# Tuning a minibinder against a DUF1573 domain-containing protein

Exposed β-strands pose a chemical problem. Their backbone groups need hydrogen-bond partners at the right spacing, while their side chains mix greasy patches with polar ones. A binder for this site on a DUF1573 domain-containing protein has to accommodate both.

Target sequence: MKTLKSLTALSLGTLCLAFNTQVIAKEATPAKASQATQQVAKASDNIDKYLAINIGNREMVVDENGQALSAFKHEITNIGQKPIKNIQWVGVYVNNRKVIYSQDMQINLETPLQPGKSININLQIPFVQLAEDARKVFMNQQEKIDVYPIERVILFGDKTVLSDR

Starting binder: MLFNRKRRWLTLRIKLKDGSGSSSASGISVSVEYLDGEPITIRISIDDGSKDEEINRYVEEKILP

A model of the two together, with the target as the first chain:
């Protein structure tokens, strides 16, 4: 896998002492200066070569019971060359440069997501689940809400893990 | 990691028929299109998280222009 050499062989597994994940506190100390520089430059670039999560604009929907909901369509695509078994991220909802809502998300796939394939997910959140300040923004269709996936984690079918967490 | 948060998890198991399916719990609904037709498990935190100063700082510094 020559195309994966820059992502797996040298930068992740061999440089860091992270294989003892139960003692993560040690990792923060030994390379804090150089790892901080690398993480700023490389962290999201690594995952962006394997995974695309596109989250659409808020849509307002009324369910069968007459309850108003905000809907967010997600298109999640495997843009790498390895099947994906599990995907995690934090969806942060931003209005006027401030985070007004967030959710931790995890998808487990019994059949791994194959390269080039997508999953479409429509997440519907009732306004009653939102705190008062967020609810006012969600209920006003003139307010713009952008959603960003952060802290992403991929578990591949071969059991390797890639994270910008 | 950057965000050490205690979360309650809502677990939705979604059976797919002809590549689509949906499930709901606690008022949150998810519909899925995935052509493999196998069940998908989605876990969603039900805590807000928006008051977390670490998340706000990270987003302001690393995500927003």
């Amino acid at each position: 896998m020559k195309t994966l050499k820059s992502l797996t062989a040298l930068s992740l597994g061999t440089l860091c002492l992270a294989f003892n994940t139960q003692v993560i506190a040690k990792e923060a100390t030994p390379a804090k200066a150089s790892q901080a520089t690398q993480q700023v430059a490389k962290a999201s670039d690594n995952i962006d070569k394997y995974l695309a999560i596109n989250i659409g604009n808020r849509e307002m929907v009324v369910d069968e019971n007459g309850q108003a909901l905000s809907a967010f369509k997600h298109e999640i695509t495997n843009i790498g060359q390895k099947p994906i078994k599990n995907i995690q991220w934090v969806g942060v909802y931003v209005n006027n440069r401030k985070v007004i809502y967030s959710q931790d998300m995890q998808i487990n796939l019994e059949t791994p997501l194959q390269p080039g394939k997508s999953i479409n997910i429509n997440l519907q959140i009732p306004f009653v689940q939102l705190a008062e300040d967020a609810r006012k923004v969600f209920m006003n269709q003139q307010e713009k809400i952008d959603v960003y996936p952060i802290e992403r984690v991929i578990l591949f079918g071969d059991k390797t893990v890639l994270s910008d967490r | 990691m950057l965000f050490n948060r205690k979360r309650r998890w809502l677990t939705l198991r979604i059976k797919l028929k002809d590549g689509s399916g949906s499930s709901s719990a606690s008022g949150i609904s998810v519909s899925v299109e995935y052509l493999d037709g196998e069940p998908i498990t989605i876990r969603i935190s039900i805590d807000d998280g928006s008051k977390d100063e670490e998340i706000n700082r990270y987003v302001e510094e690393k995500i927003l222009p």

The binder begins with strand 3 paired to target N120, N122 and Q124, and strand 4 to target D104, Q106 and N108. Its helix lies over a nonpolar patch formed by target V92, V99, Y148 and I150. Residues numbered above 65 always belong to the target.

All structures and effects on binding here come from computational prediction, and none is measured. Each step is compared with the template, the best design up to that point.

## Step 1: L2Y + I44A + D48N

As far as binding goes, L2Y + I44A + D48N is predicted to be detrimental. Binder A44 still meets target Q103 and M105, but with much less nonpolar surface than isoleucine. N48 only grazes target Y101, which D48 rests against, and Y2 finds no lasting partner. Thinner packing may explain the decline, and the template stays.

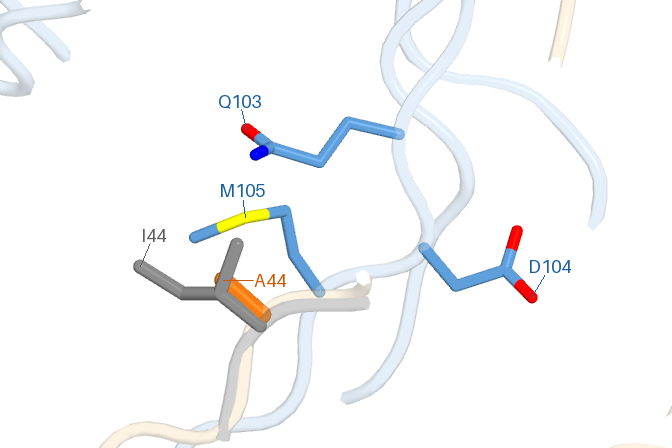
I44A beside target Q103, D104 and M105, with the old binder overlaid on the new pose, the old side chain gray, the new one orange and target residues blue. The close-ups each come from a single predicted structure, whose polar contacts are dashed; a bond that most other predictions lack is treated as absent in the text.

## Step 2: S50Q

S50Q makes predicted binding about the same. The binder's loop serine lies against target V99, I100 and Y101, whereas glutamine makes no stable contact. Binder R5 also loses its salt bridge to target E151, so neither interaction seems essential. The mutation is not kept.

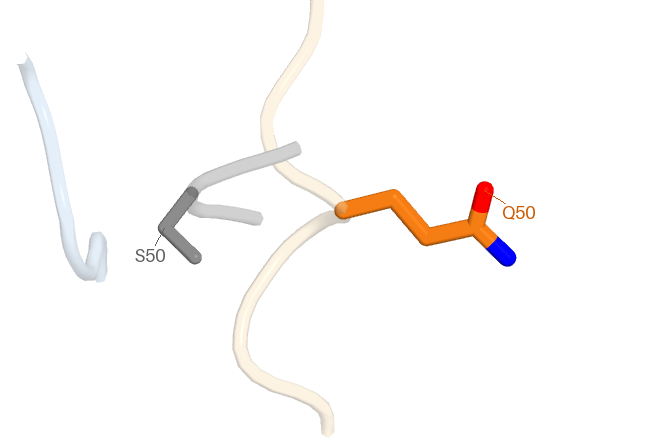
S50Q, with the old binder overlaid on the new pose and no target residue near enough to draw.

## Step 3: S50G

When S50G is introduced into the template, modelled binding holds steady. Glycine only brushes target V99 through S102. Since both lengthening and removing the side chain are tolerated, it probably contributes little. Serine stays.

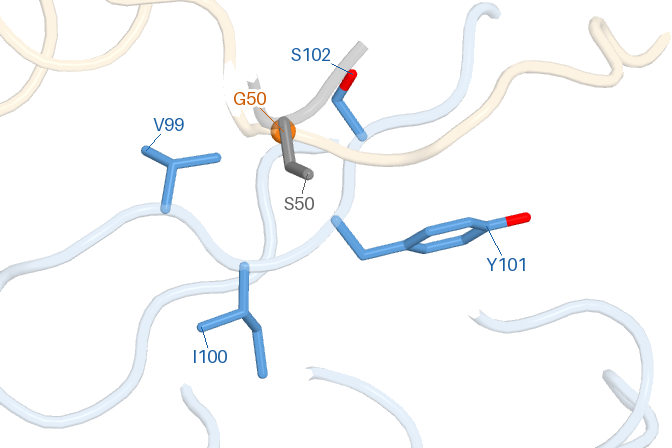
S50G near target V99, I100, Y101 and S102.

## Step 4: R7K + G27P + I44L

If R7K + G27P + I44L is applied, binding is expected to go down. Binder K7 preserves the salt bridge to target D104, P27 settles against target P126 and Q129, and L44 adds target L123 to its neighbors. However, binder S26 loses its hydrogen bond to target Q129, and the R5 salt bridge disappears. These mixed changes identify no clear cause, and the set is dropped.

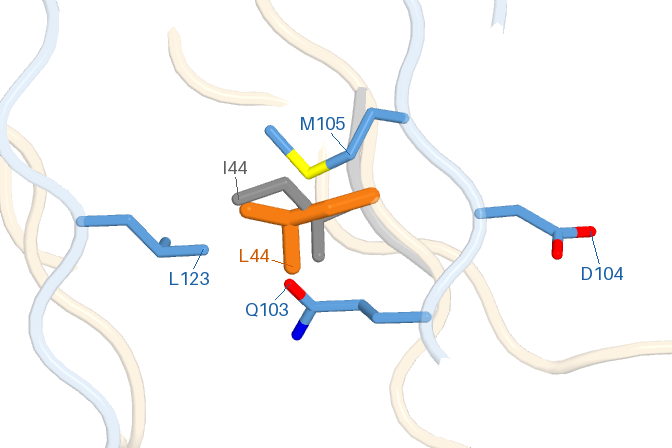
I44L among target Q103, D104, M105 and L123, with the old binder overlaid on the new pose.

## Step 5: K51P

The computed effect of K51P on binding is favorable. Lysine has no persistent partner, but the proline ring sits against target V99 and I100, a good nonpolar match. Nearby, binder G49 gains a backbone hydrogen bond with target S102, and S45 gains one with Q103.

Proline restricts the backbone, so it may hold this loop in a shape suited to pairing. The gains evidently outweigh the losses, which include binder D48's contact with target Y101 and the R5 salt bridge. K51P enters the template.

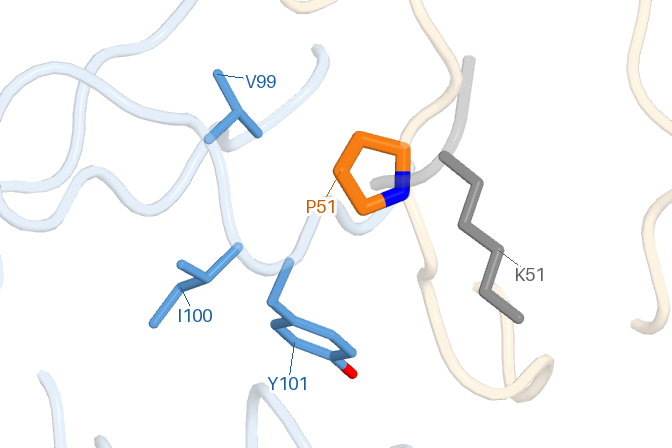
K51P next to target V99, I100 and Y101.

## Step 6: E38K + I40V + N56Q

For binding, E38K + I40V + N56Q is predicted to be beneficial. Binder V40 keeps target L109 and adds I119, while binder V32 and I42 gain contacts with target I119 and I121. Q56, one methylene longer than asparagine, hydrogen-bonds to the backbone of target R97 as well as V99.

Binder K38 contacts target T111 less than glutamate does, though it removes a negative charge near target E110. No mutation can be credited alone, and all three carry forward.

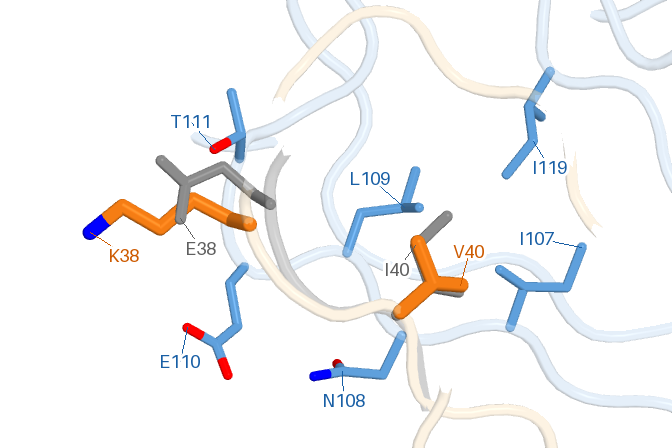
I40V and E38K near target L109, E110, T111 and I119.

## Step 7: R43V + S50D + P65K

R43V + S50D + P65K makes predicted binding much weaker, and the binder adopts another pose. R43 pairs through its backbone with target Q106, but V43 ends up by target L69, Q124 and P126. K65 loses the hydrogen bond from the binder's terminal backbone to target R97, while position 50 stays peripheral. The lost strand alignment is a likely cause, and the template is unchanged.

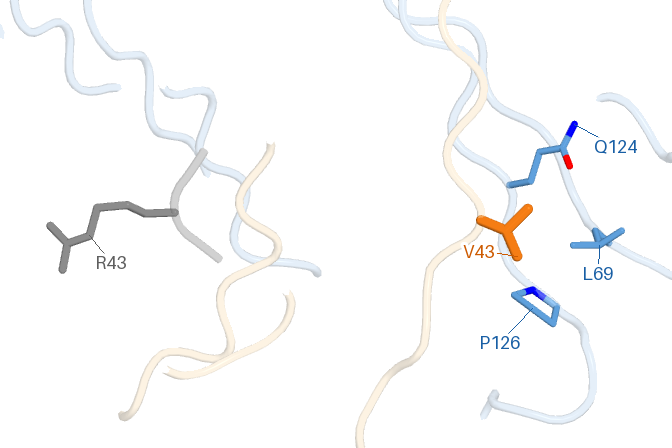
R43V by target L69, Q124 and P126, with the old binder overlaid on the new pose.

## Step 8: G27V + G49V + Q56Y

When G27V + G49V + Q56Y is introduced, modelled binding declines sharply. Binder V27 gains contact with target Q129, but V49 loses the backbone bond with target S102. Y56 leans on target V99 without making the amide's hydrogen bonds to R97 and V99. Added bulk seems a poor substitute for these directional bonds, and the set is discarded.

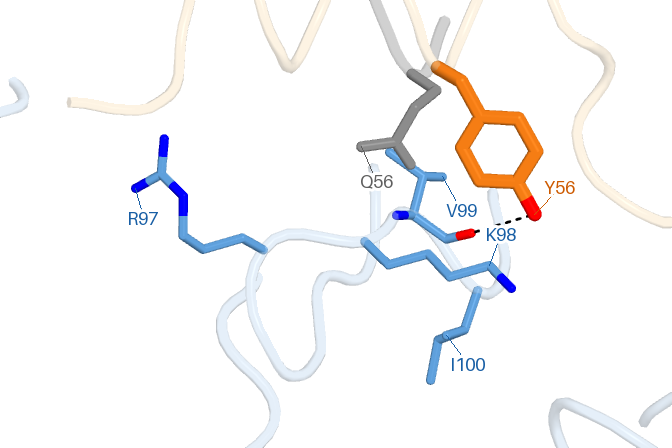
Q56Y beside target R97, K98, V99 and I100.

## Step 9: S29T

If S29T is applied, binding is expected to stay flat. Threonine generally suits β-strands, but here it repeats serine's backbone pairing and contact with target Q124. Binder I28 gains contact with target Q129, and binder M1 leaves target R165. The template keeps serine.

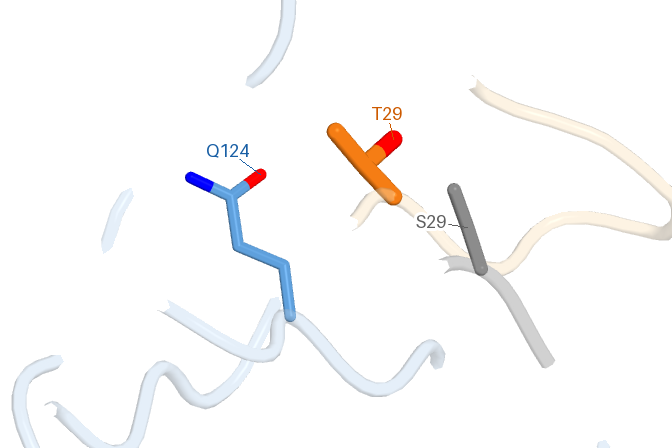
S29T against target Q124.

## Step 10: S26T + V30Q + L64I

The predicted effect of S26T + V30Q + L64I is strongly detrimental. Binder Q30 touches target L123 and hydrogen-bonds to the backbone of Q124, while binder S29 loses its own pairing with Q124. The new amide may be competing for that backbone. T26 also loses the bond to target Q129, and I64 keeps target R97 and Y148 but misses V94. None is retained.

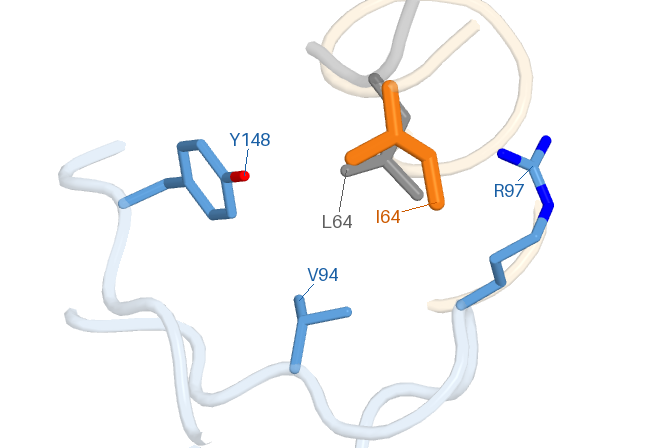
L64I with target V94, R97 and Y148.

## Step 11: I42V

As far as binding goes, I42V is computed to be neutral. The shorter binder side chain trades target I121 for I107. One nonpolar contact replaces another, plausibly an even exchange, and isoleucine stays.

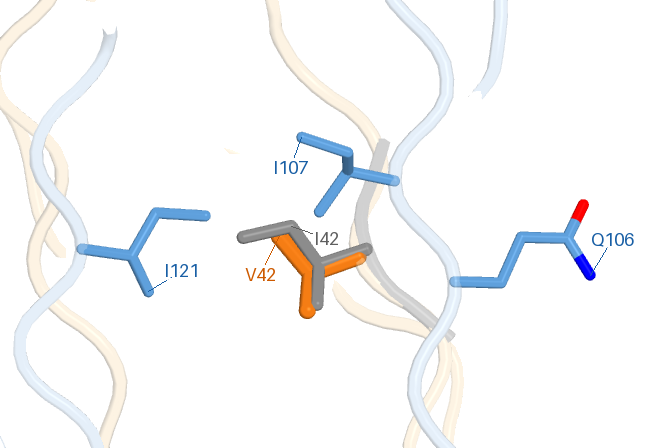
I42V near target Q106, I107 and I121.

## Step 12: R5N + G49L + Q56E

R5N + G49L + Q56E makes predicted binding weaker. Binder position 5 has no lasting contact either way, and L49 gives up the bond with target S102. E56 touches target V99 but loses the bonds to the R97 and V99 backbone. Glutamate has glutamine's shape without its hydrogen-bond donor, so it cannot satisfy backbone carbonyls. Either loss could matter, and the template stands.

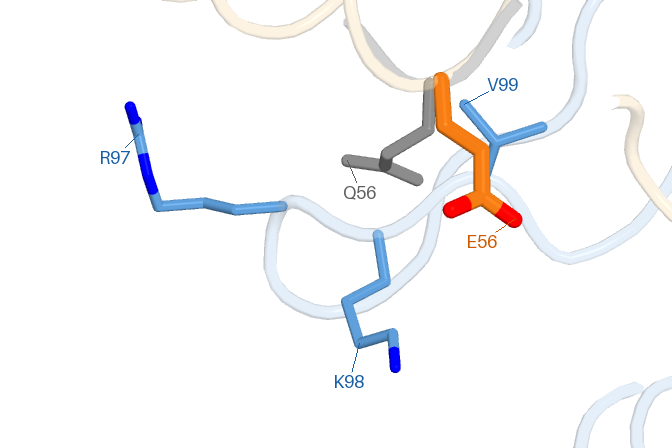
Q56E beside target R97, K98 and V99.

## Step 13: I28L

When I28L is introduced, modelled binding remains about level. Binder leucine rests on target I125 and P126, where isoleucine only skims the surface. The extra contact brings no evident benefit, so it is not adopted.

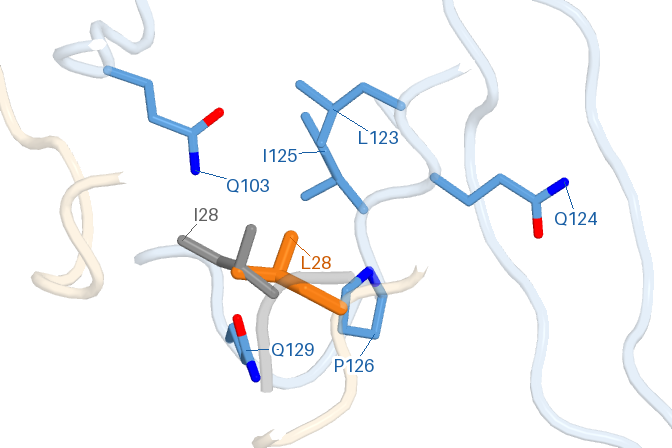
I28L near target L123, Q124, I125, P126 and Q129.

## Step 14: G27N + I28P + G49S

If G27N + I28P + G49S is applied, binding is expected to drop steeply. Binder N27 remains marginal and P28 meets target Q129, but S49 loses the bond with target S102. The pose shifts, and distant binder Y34 loses its hydrogen bonds to target P112 and L113. Proline lacks a backbone NH and may distort strand 3, though that effect is not isolated. The set is dropped.

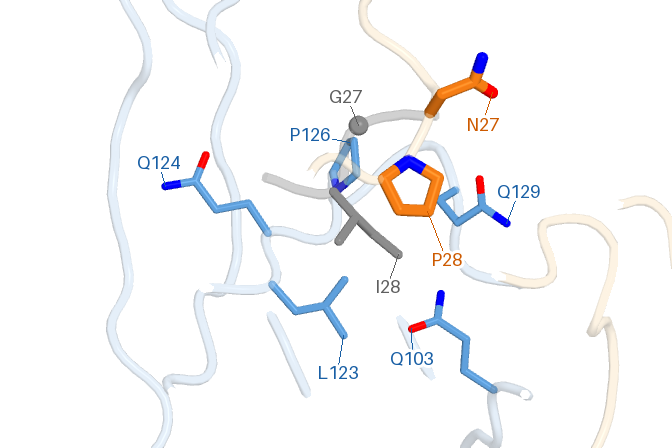
I28P and G27N near target L123, Q124, P126 and Q129.

## Step 15: S29T + E33T + I44L

The computed effect of S29T + E33T + I44L is neutral. Both binder threonines preserve backbone pairing, with target Q124 and N120 respectively, which suggests some freedom in these side chains. L44 keeps target M105 but leaves Q103. The template is unchanged.

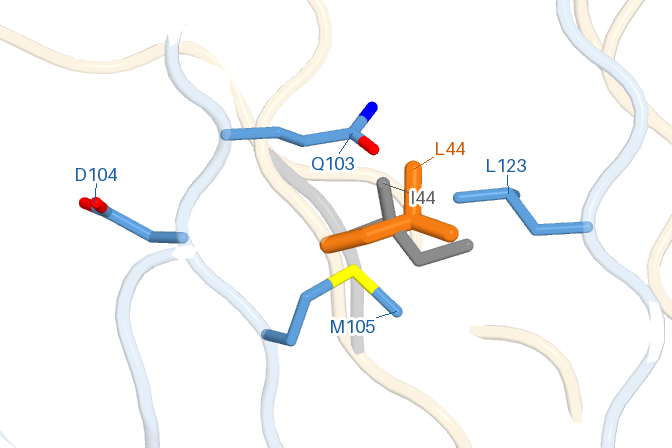
I44L among target Q103, D104, M105 and L123.

## Step 16: W9Y + S29T + I55L

For binding, W9Y + S29T + I55L is predicted to be beneficial. Binder Y9 lies against target D104 as tryptophan does, and adds a hydrogen bond, a natural role for a hydroxyl beside a carboxylate. T29 and L55 maintain contact with target Q124 and V99 respectively.

S29T alone is neutral, so the new bond is an attractive explanation, although I55L or the combination could contribute. All three join the template.

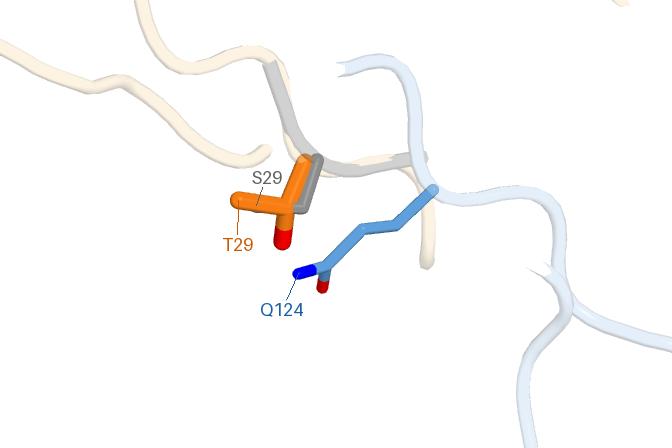
S29T alongside target Q124.

## Step 17: Y34I

Y34I makes predicted binding weaker. The binder's tyrosine contacts target L109, L113 and I119 while hydrogen-bonding to the backbone of T111, P112 and L113. Isoleucine keeps only I119, and binder D36, K38 and I42 lose contacts too. This pocket appears to need both the ring's reach and its polar tip, so tyrosine stays.

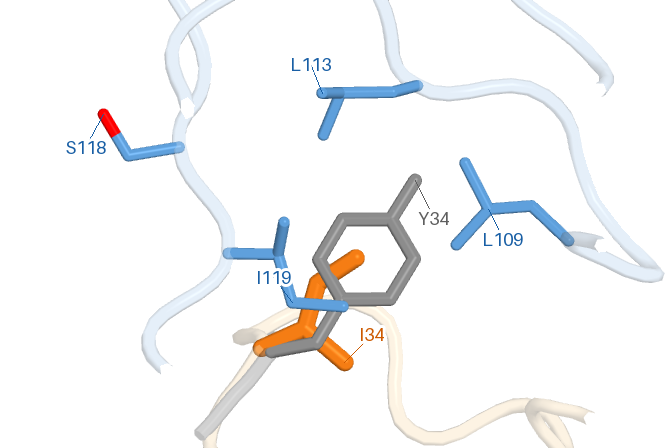
Y34I by target L109, L113, S118 and I119, with the old binder overlaid on the new pose.

## Step 18: I63V

When I63V is introduced, modelled binding holds steady. Binder valine retains target Y148 but no longer reaches I150. That contact seems dispensable, perhaps because binder Y58 also covers I150. The template keeps isoleucine.

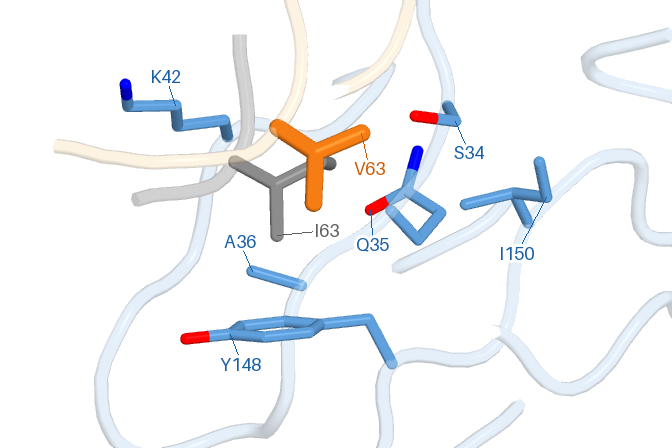
I63V with target Y148 and I150, along with target S34, Q35, A36 and K42.

## The resulting design

The best design is the template from step 16, carrying W9Y + S29T + E38K + I40V + K51P + I55L + N56Q. It is predicted to bind far better than the starting binder, with a confidently modelled interface.

Final binder: MLFNRKRRYLTLRIKLKDGSGSSSASGITVSVEYLDGKPVTIRISIDDGSPDEELQRYVEEKILP

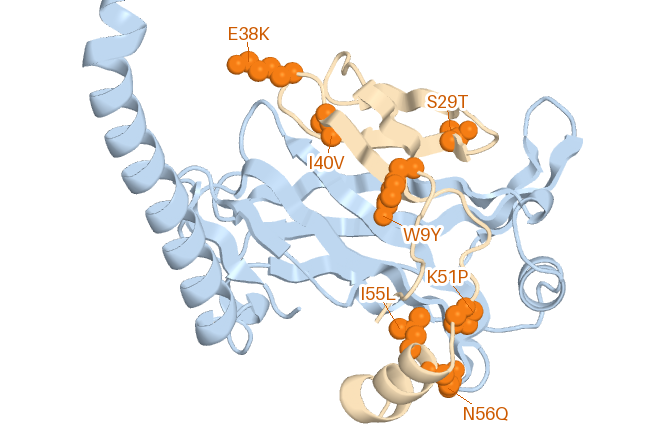
The final complex, with the target pale blue, the binder pale orange and side chains that differ from the start as orange spheres.

## What this target wants

The predictions favor intact backbone pairing, from binder positions 29, 31 and 33 to target Q124, N122 and N120, and from 41, 43 and 45 to N108, Q106 and D104. Aliphatic side chains at binder 32, 40, 42 and 44 cover the neighboring nonpolar surface, while 55, 59, 63 and 64 cover the patch under the helix.

The clearest preferences, each supported by a single mutation, are binder Y34 in the pocket by target L109 and L113, and P51 against target V99 and I100. With less certainty, the predictions favor an amide at binder 56 reaching the R97 and V99 backbone, and Y9 with a basic residue at 7 facing target D104. Binder 29, 42, 50 and 63 each tolerate some change.

Avoid trading backbone hydrogen bonds for added bulk, and be wary of proline or a competing amide at the start of strand 3. Keeping binder G27 and G49 also looks prudent. Every design replacing either is predicted to bind more weakly, and every replacement of G49 loses the bond to target S102, although those designs all carry other mutations too.